# Designing a Minibinder for DNA Polymerase III Subunit Psi

Our target is the psi subunit of DNA polymerase III from Haemophilus influenzae, part of the machinery that copies the bacterial chromosome. The site we consider spans strands, loops and parts of helices, with both oily and polar side chains.

Target sequence: MNRRDLLLQEMGISQWELYRPEVLQGSVGISVAENIRLITVSDENISSSPLLADVLLSLNLKKENCLCLNYDQIQHMECKQPIRYWLLSENSDQIDRTLPFCKQAEQVYRSPSWQQFQSNHQAKRALWQQIQQP

Starting minibinder, 81 residues: GPPRAWISPDDRVITVRFMGSEFALRLRSASRDTIIYVGEADLTGRVLDATVRNRYRSPDRKIMTLKLSGFEPNVFPFRKL

This is the structural model for those sequences.
Amino acid sequence: MNRRDLLLQEMGISQWELYRPEVLQGSVGISVAENIRLITVSDENISSSPLLADVLLSLNLKKENCLCLNYDQIQHMECKQPIRYWLLSENSDQIDRTLPFCKQAEQVYRSPSWQQFQSNHQAKRALWQQIQQP
Amino acid sequence: GPPRAWISPDDRVITVRFMGSEFALRLRSASRDTIIYVGEADLTGRVLDATVRNRYRSPDRKIMTLKLSGFEPNVFPFRKL
Repeated sequence: MNRRDLLLQEMGISQWELYRPEVLQGSVGISVAENIRLITVSDENISSSPLLADVLLSLNLKKENCLCLNYDQIQHMECKQPIRYWLLSENSDQIDRTLPFCKQAEQVYRSPSWQQFQSNHQAKRALWQQIQQP
Repeated sequence: GPPRAWISPDDRVITVRFMGSEFALRLRSASRDTIIYVGEADLTGRVLDATVRNRYRSPDRKIMTLKLSGFEPNVFPFRKL
């Protein structure tokens, strides 16, 4: 038990963790609506950003065609239609581990984290180059 | 990170972190051996009914379960740290 856990216990806050994490493997709880054509995967909340709206416009998509998931959630989705995936992370291993969960992938785009992408012109150019490749 | 939960000092609220989302459930009932919390889990705009059952009379450890409607499977056991 670490120092943080001892402090929480003294404050009367009990902590709990998932007992059998394997129960999450293979579980499905996120059904992707049929009008979704782009799924973003990021541990940051990007859904309200005007920059995302600009990216969607460049793909000839509207906001209602986009679903924003985090890297835990993508593992528990299912869909019936082809999807374009946009994976944002500073960790290339996280991206690589996520590729098997990109079900019915039409295309997969990779970028740095959302924080870096917002202020990095080269990252925006790199995304555009990926979109242009068939 | 792995799913975690925290019960307030007055036992009236449980906060759950699950799949990168955080949601709070409120005390619905308390009996001599079971506390039940209910509320909604907002998982990326999909809102699910959530129930936590804490059976605090377990002899070796307190076993707590989270039920999320719409998952398959939909019951997730937690242990106290």

Every structure here is a computed model, and every effect on binding is an estimate that no experiment has checked. Each step makes one or more swaps in the best binder so far, the current lead, and is judged against it.

## Step 1: I to T at position 7, T to Y at position 44, L to R at position 81

What would you expect these three swaps to do to the strength of binding, if anything?

Result: Probably nothing, as predicted binding is about the same. Position 7 lies in the binder's first strand, and the other two lie in loops. The binder has no reliable placement on the target before or after, so we have no contacts to compare. The starting design remains the current lead.

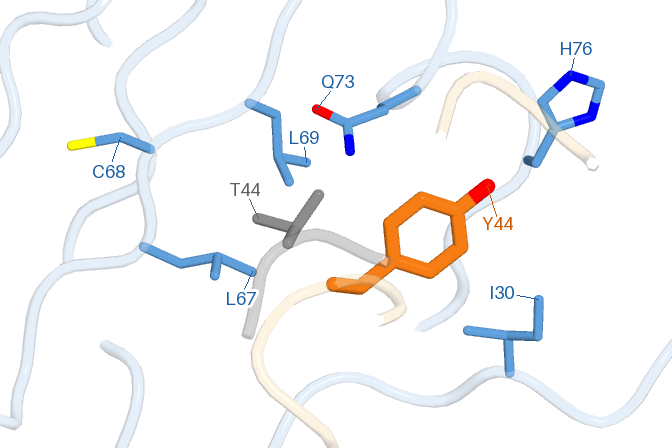
T to Y at position 44, with the old side chain gray, the new one orange, and target residues I30, L67, C68, L69, Q73 and H76 blue. These views use one predicted model apiece and draw its polar contacts as dashes; the description keeps to bonds found in a majority of the models.

## Step 2: I to N at position 7, K to W at position 62, G to F at position 70

How would these swaps, in the first strand, the sixth strand and a loop, change the interaction with the target?

Result: They are predicted to weaken it. Neither version docks convincingly, so contacts cannot explain the loss, and we cannot blame any one swap. All three are dropped.

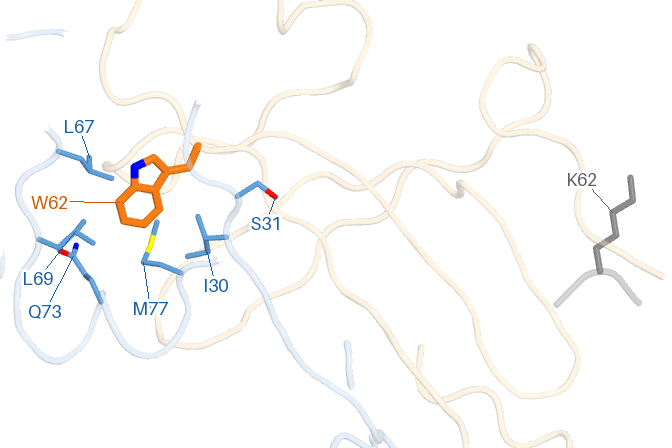
K to W at position 62, with the old binder overlaid on the new pose near target I30, S31, L67, L69, Q73 and M77.

## Step 3: R to Y at position 46

Is binding impaired by trading this loop arginine for tyrosine?

Result: No, predicted binding is preserved. An aromatic ring replaces a positive charge, but where the binder sits remains uncertain. We keep the starting design.

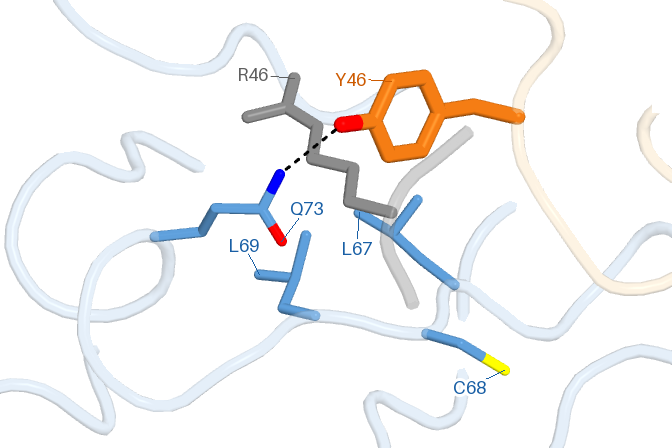
R to Y at position 46, with the old binder overlaid on the new pose near target L67, C68, L69 and Q73.

## Step 4: F to Y at position 78

Does tyrosine at this spot in the seventh strand make a better binder?

Result: No, it is predicted to be little different. The swap adds only a hydroxyl to the ring, and the binder still finds no well-defined position. The current lead stands.

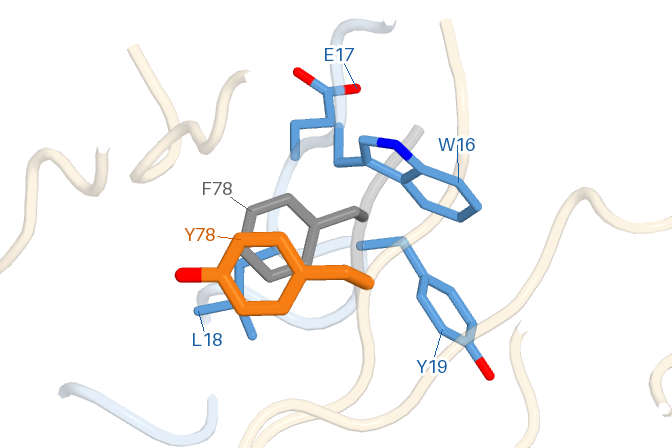
F to Y at position 78, beside target W16, E17, L18 and Y19.

## Step 5: A to R at position 30, I to V at position 63, N to Q at position 74

What do you expect these swaps, in the third, sixth and seventh strands, to do to binding?

Result: Predicted binding becomes far stronger. The binder now settles into a clear pose, with its Q74 resting against target I30. Binder R30 and V63 make no consistent contact with the target.

Glutamine is one methylene longer than asparagine, which may help it reach that oily side chain. But residues away from an interface can also shape a fold, and these swaps arrive together, so none earns the credit alone. All three enter the current lead.

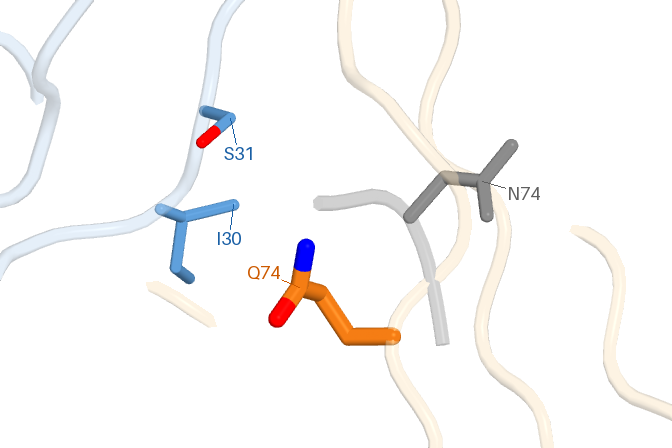
N to Q at position 74, with the old binder overlaid on the new pose near target I30 and S31.

## Step 6: A to V at position 5

How would valine in place of this first-strand alanine change the interaction?

Result: It is expected to weaken it. Either residue forms a backbone hydrogen bond with target W16. Nearby, however, binder P3 loses its backbone pairing with target L18, and binder R4 its hydrogen bond to target Q15. Binder R61 also comes close to the similarly charged target R20.

The branched valine may nudge the strand out of place, at a cost that new contacts with target H76 and M77 do not repay. Alanine stays.

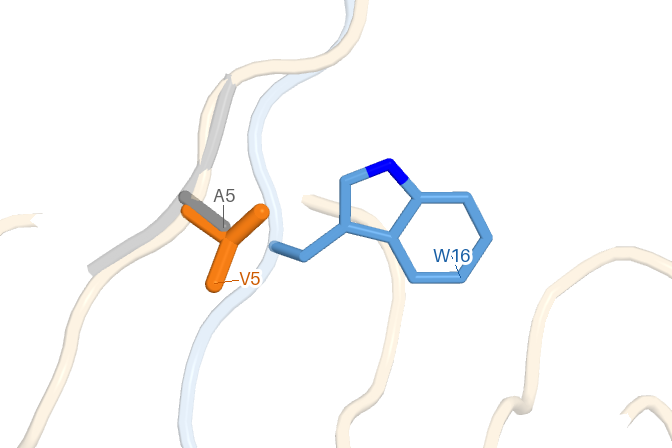
A to V at position 5, beside target W16.

## Step 7: F to L at position 71

Is binding impaired when this loop phenylalanine becomes leucine?

Result: No, it holds in the prediction. The ring lies against target I30, V32, L67 and L69, whereas leucine touches target I30 and M77. Elsewhere, the binder gains hydrogen bonds to target N45 and S47 but loses one to target S14, along with a salt bridge to target R4.

Leucine is still hydrophobic, and the gains and losses may simply balance. The current lead keeps F71.

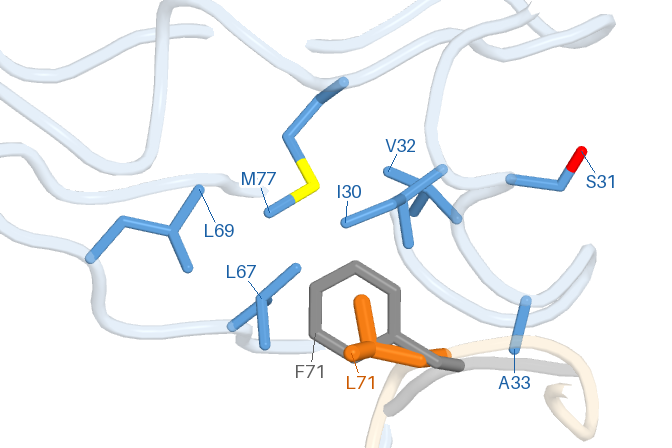
F to L at position 71, among target I30, S31, V32, A33, L67, L69 and M77.

## Step 8: L to R at position 81

Does arginine at the C-terminus make this a better binder?

Result: No, it is predicted to make a worse one. Like leucine, arginine pairs its backbone with target Q15 and leans on target Q15 and E17. It even adds a hydrogen bond to that glutamine.

Meanwhile, binder W6 loses its own bond to target Q15, binder P3 unpairs from target L18, and binder M19 leaves target H76. These losses may outweigh the new contacts, so look beyond the swapped residue. Leucine stays.

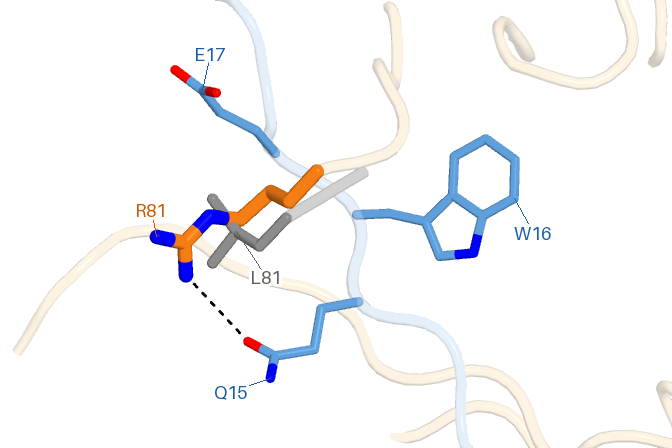
L to R at position 81, beside target Q15, W16 and E17.

## Step 9: T to G at position 44

What, if anything, would you expect glycine in this loop to do to binding?

Result: Probably weaken it, though this prediction is uncertain. The threonine's backbone hydrogen-bonds to target S47, while glycine only grazes target Q73. Binder P3 and R4 also lose their bonds to target L18 and Q15. Glycine allows more backbone freedom and may loosen the loop. We keep threonine.

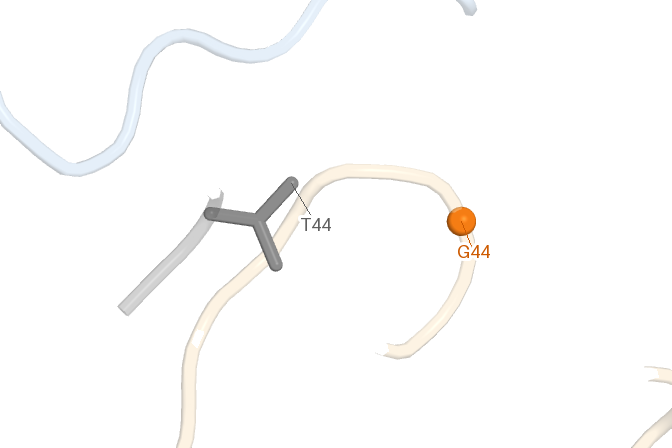
T to G at position 44, with the old binder overlaid on the new pose and no target residue near enough to draw.

## Step 10: F to L at position 78

How would leucine in place of this seventh-strand ring change the interaction?

Result: It is predicted to strengthen it. Phenylalanine touches target W16 and E17, whereas leucine sits against target W16 and L18, both hydrophobic. Binder M64 now reaches target L18 too, and binder Q74 and F76 engage target R20, although the salt bridge from binder R79 to target E17 is lost.

The smaller side chain plausibly lets the strands fit more snugly. L78 joins the current lead.

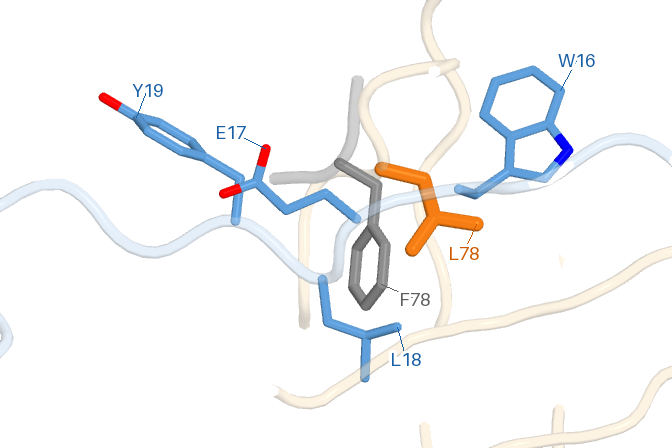
F to L at position 78, beside target W16, E17, L18 and Y19.

## Step 11: E to L at position 72

Is binding impaired by turning this loop glutamate into leucine?

Result: Yes, predicted binding is severely impaired. Glutamate pairs its backbone with target S31 and lies against target S31 and A33. With leucine, the binder no longer has a reliable pose.

Leucine could in principle make the same backbone bond, so the contacts do not fully explain this. Perhaps the charged side chain helps keep the loop in shape. E72 stays.

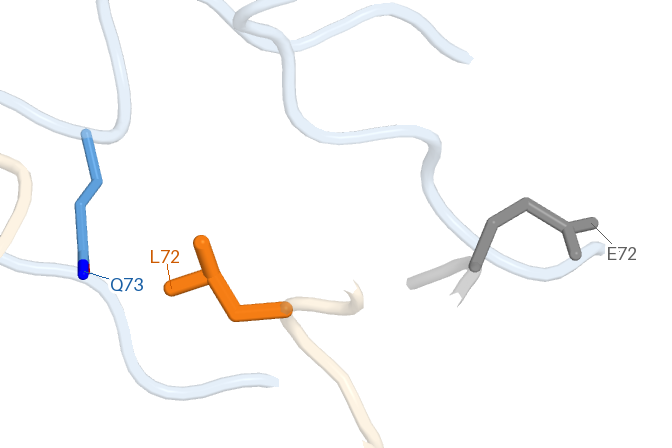
E to L at position 72, with the old binder overlaid on the new pose near target Q73.

## Step 12: T to E at position 44

Does glutamate in this loop make a better binder?

Result: No, the modeled binding is much the same. Threonine's backbone bond to target S47 gives way to a hydrogen bond from glutamate to target N70. The new negative charge also sits near the negative target D72, and repulsion may cancel any benefit. The current lead keeps T44.

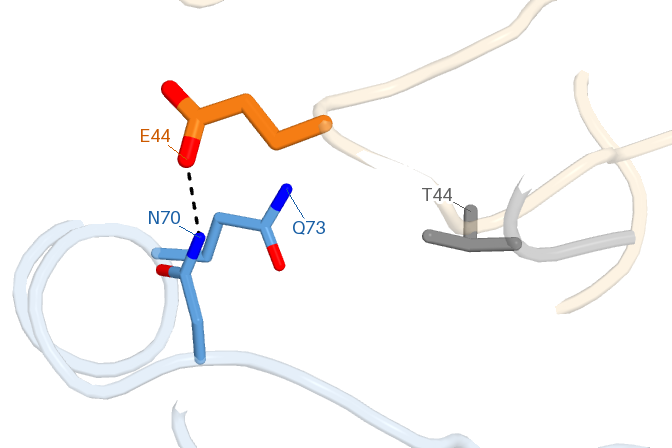
T to E at position 44, with the old binder overlaid on the new pose near target N70 and Q73.

## Step 13: L to R at position 81

What would you expect the terminal arginine to do now that the binder carries L78?

Result: Probably nothing, with predicted binding about level. Arginine keeps the backbone pairing with target Q15 and the contacts with target Q15 and E17, but lacks leucine's contact with target W16. Elsewhere, binder D42 gains a bond to target Q73 as bonds to target N45 and S47 disappear.

Compare step 8: a swap's effect can apparently depend on the rest of the sequence. We retain leucine.

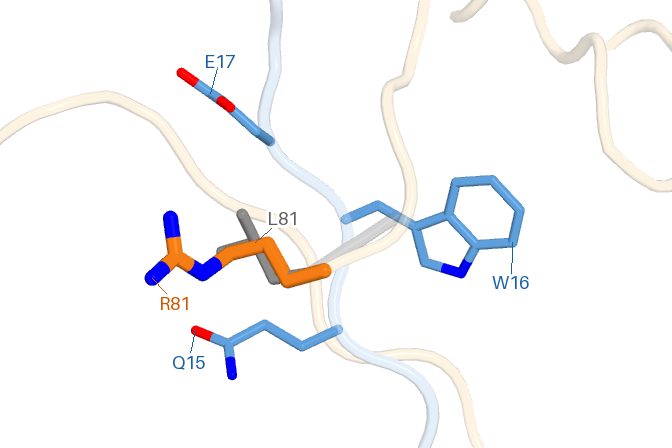
L to R at position 81, shown with target Q15, W16 and E17.

## Step 14: F to Q at position 76

How would glutamine at this seventh-strand position change the interaction?

Result: It likely wouldn't, according to the prediction. Both side chains rest against target L18 and R20, which suggests that this contact needs no aromatic ring. Binder D42 gains a bond to target Q73, while binder P3 and R4 lose theirs to target L18 and Q15. F76 stays.

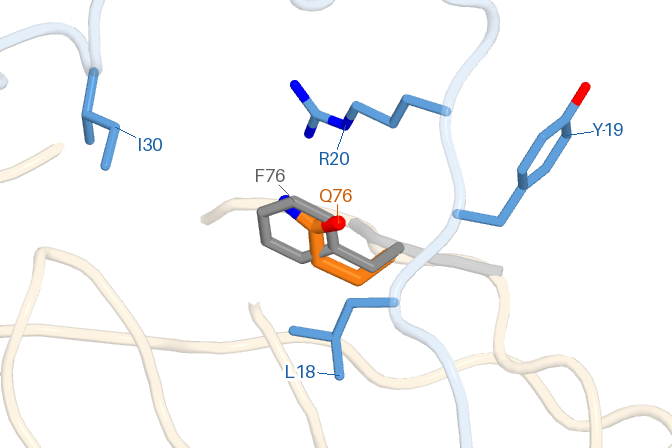
F to Q at position 76, beside target L18, Y19, R20 and I30.

## Step 15: R to N at position 46

Is binding impaired by shortening this loop arginine to asparagine?

Result: Not at all; predicted binding is greatly enhanced. Arginine hydrogen-bonds to target Q73 and to the backbone of target C68, and asparagine keeps only the latter bond. Binder D42 takes over target Q73, and binder T44 settles against target L69 and N70 as the loop releases target N45 and S47.

A compact, neutral side chain may let the whole loop seat better. The bond from binder D42 is unlikely to be the full explanation, since it also appears in steps 13 and 14 without a gain. N46 joins the current lead.

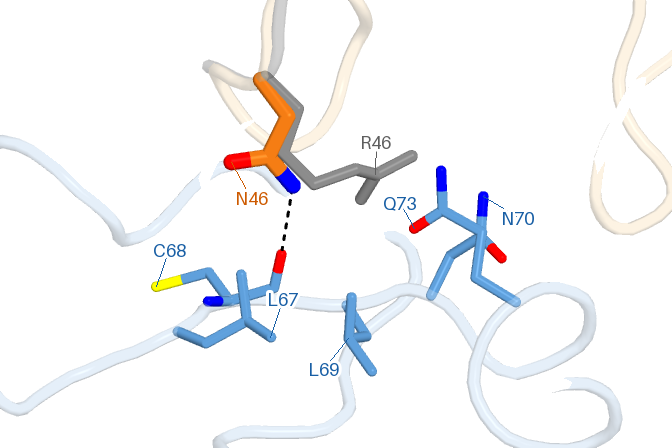
R to N at position 46, beside target L67, C68, L69, N70 and Q73.

## Step 16: D to N at position 42

Does removing this loop's aspartate charge make a better binder?

Result: No, the prediction is a worse one. Aspartate hydrogen-bonds to target Q73, while asparagine finds no lasting partner. Binder M19 also slips off target I30 and H76, and binder P3 unpairs from target L18, despite new contacts elsewhere.

The two side chains are nearly the same size, so the carboxylate's strength as a hydrogen-bond acceptor may be what matters. D42 stays.

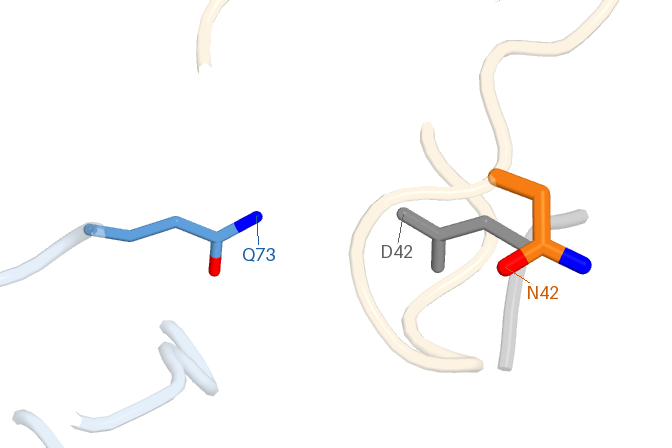
D to N at position 42, beside target Q73.

## Step 17: T to E at position 44, Q to N at position 74, L to F at position 78

What would you expect these three swaps together to do to binding?

Result: Predicted binding becomes far weaker. In the current lead, T44 touches target L69 and N70, Q74 touches target I30, and L78 touches target W16 and L18. After the swaps, no dependable pose remains.

Two of them undo changes from steps 5 and 10, and the glutamate enters a loop whose contacts have shifted since step 12. Any of the three could contribute, and none is kept.

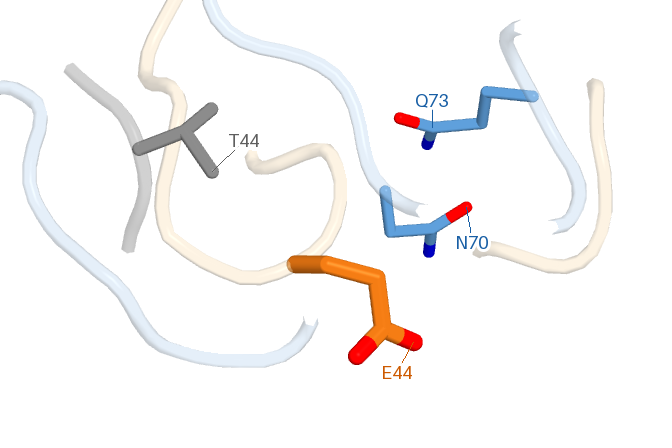
T to E at position 44, with target N70 and Q73 and the old binder superimposed on the new pose.

## The resulting design

The best design is the one from step 15, predicted to bind far better than the start. It carries A to R at position 30, R to N at position 46, I to V at position 63, N to Q at position 74 and F to L at position 78.

Final sequence: GPPRAWISPDDRVITVRFMGSEFALRLRSRSRDTIIYVGEADLTGNVLDATVRNRYRSPDRKVMTLKLSGFEPQVFPLRKL

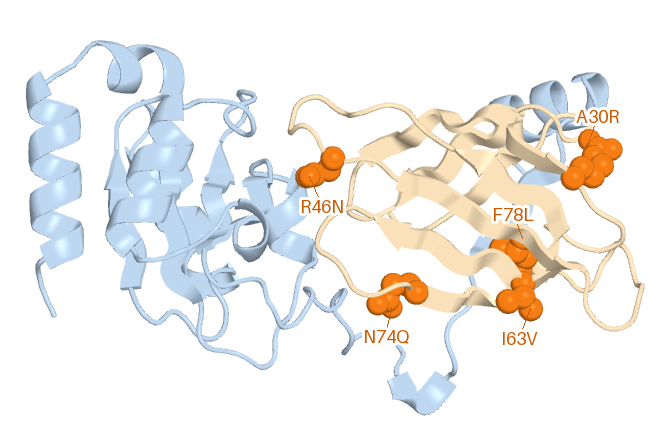
The whole final complex, with the target pale blue, the binder pale orange, and side chains that differ from the start as orange spheres.

## What this target wants from a binder

The predictions favor backbone pairing along target S14 to Y19, supplied by binder P3, A5 and I7 and by binder P77, R79 and L81. Within these segments, they prefer small alanine to valine at position 5, and leucine to phenylalanine at position 78, against target W16 and L18. Binder position 76 accepts phenylalanine or glutamine.

Around target I30, they favor a hydrophobic residue at binder position 71, flanked by G70 and E72, whose backbones pair with target A33 and S31. Binder Q74 also sits here, though its benefit is never separated from that of R30 and V63.

Near target C68 to Q73, they favor a binder loop of short polar side chains: aspartate at 42, threonine at 44 and asparagine at 46.

The predictions argue against leucine at binder position 72, asparagine at 42 and probably glycine at 44, while arginine at 81 is at best neutral. Judge each swap by the whole modeled interface, because a new local bond can come with losses elsewhere.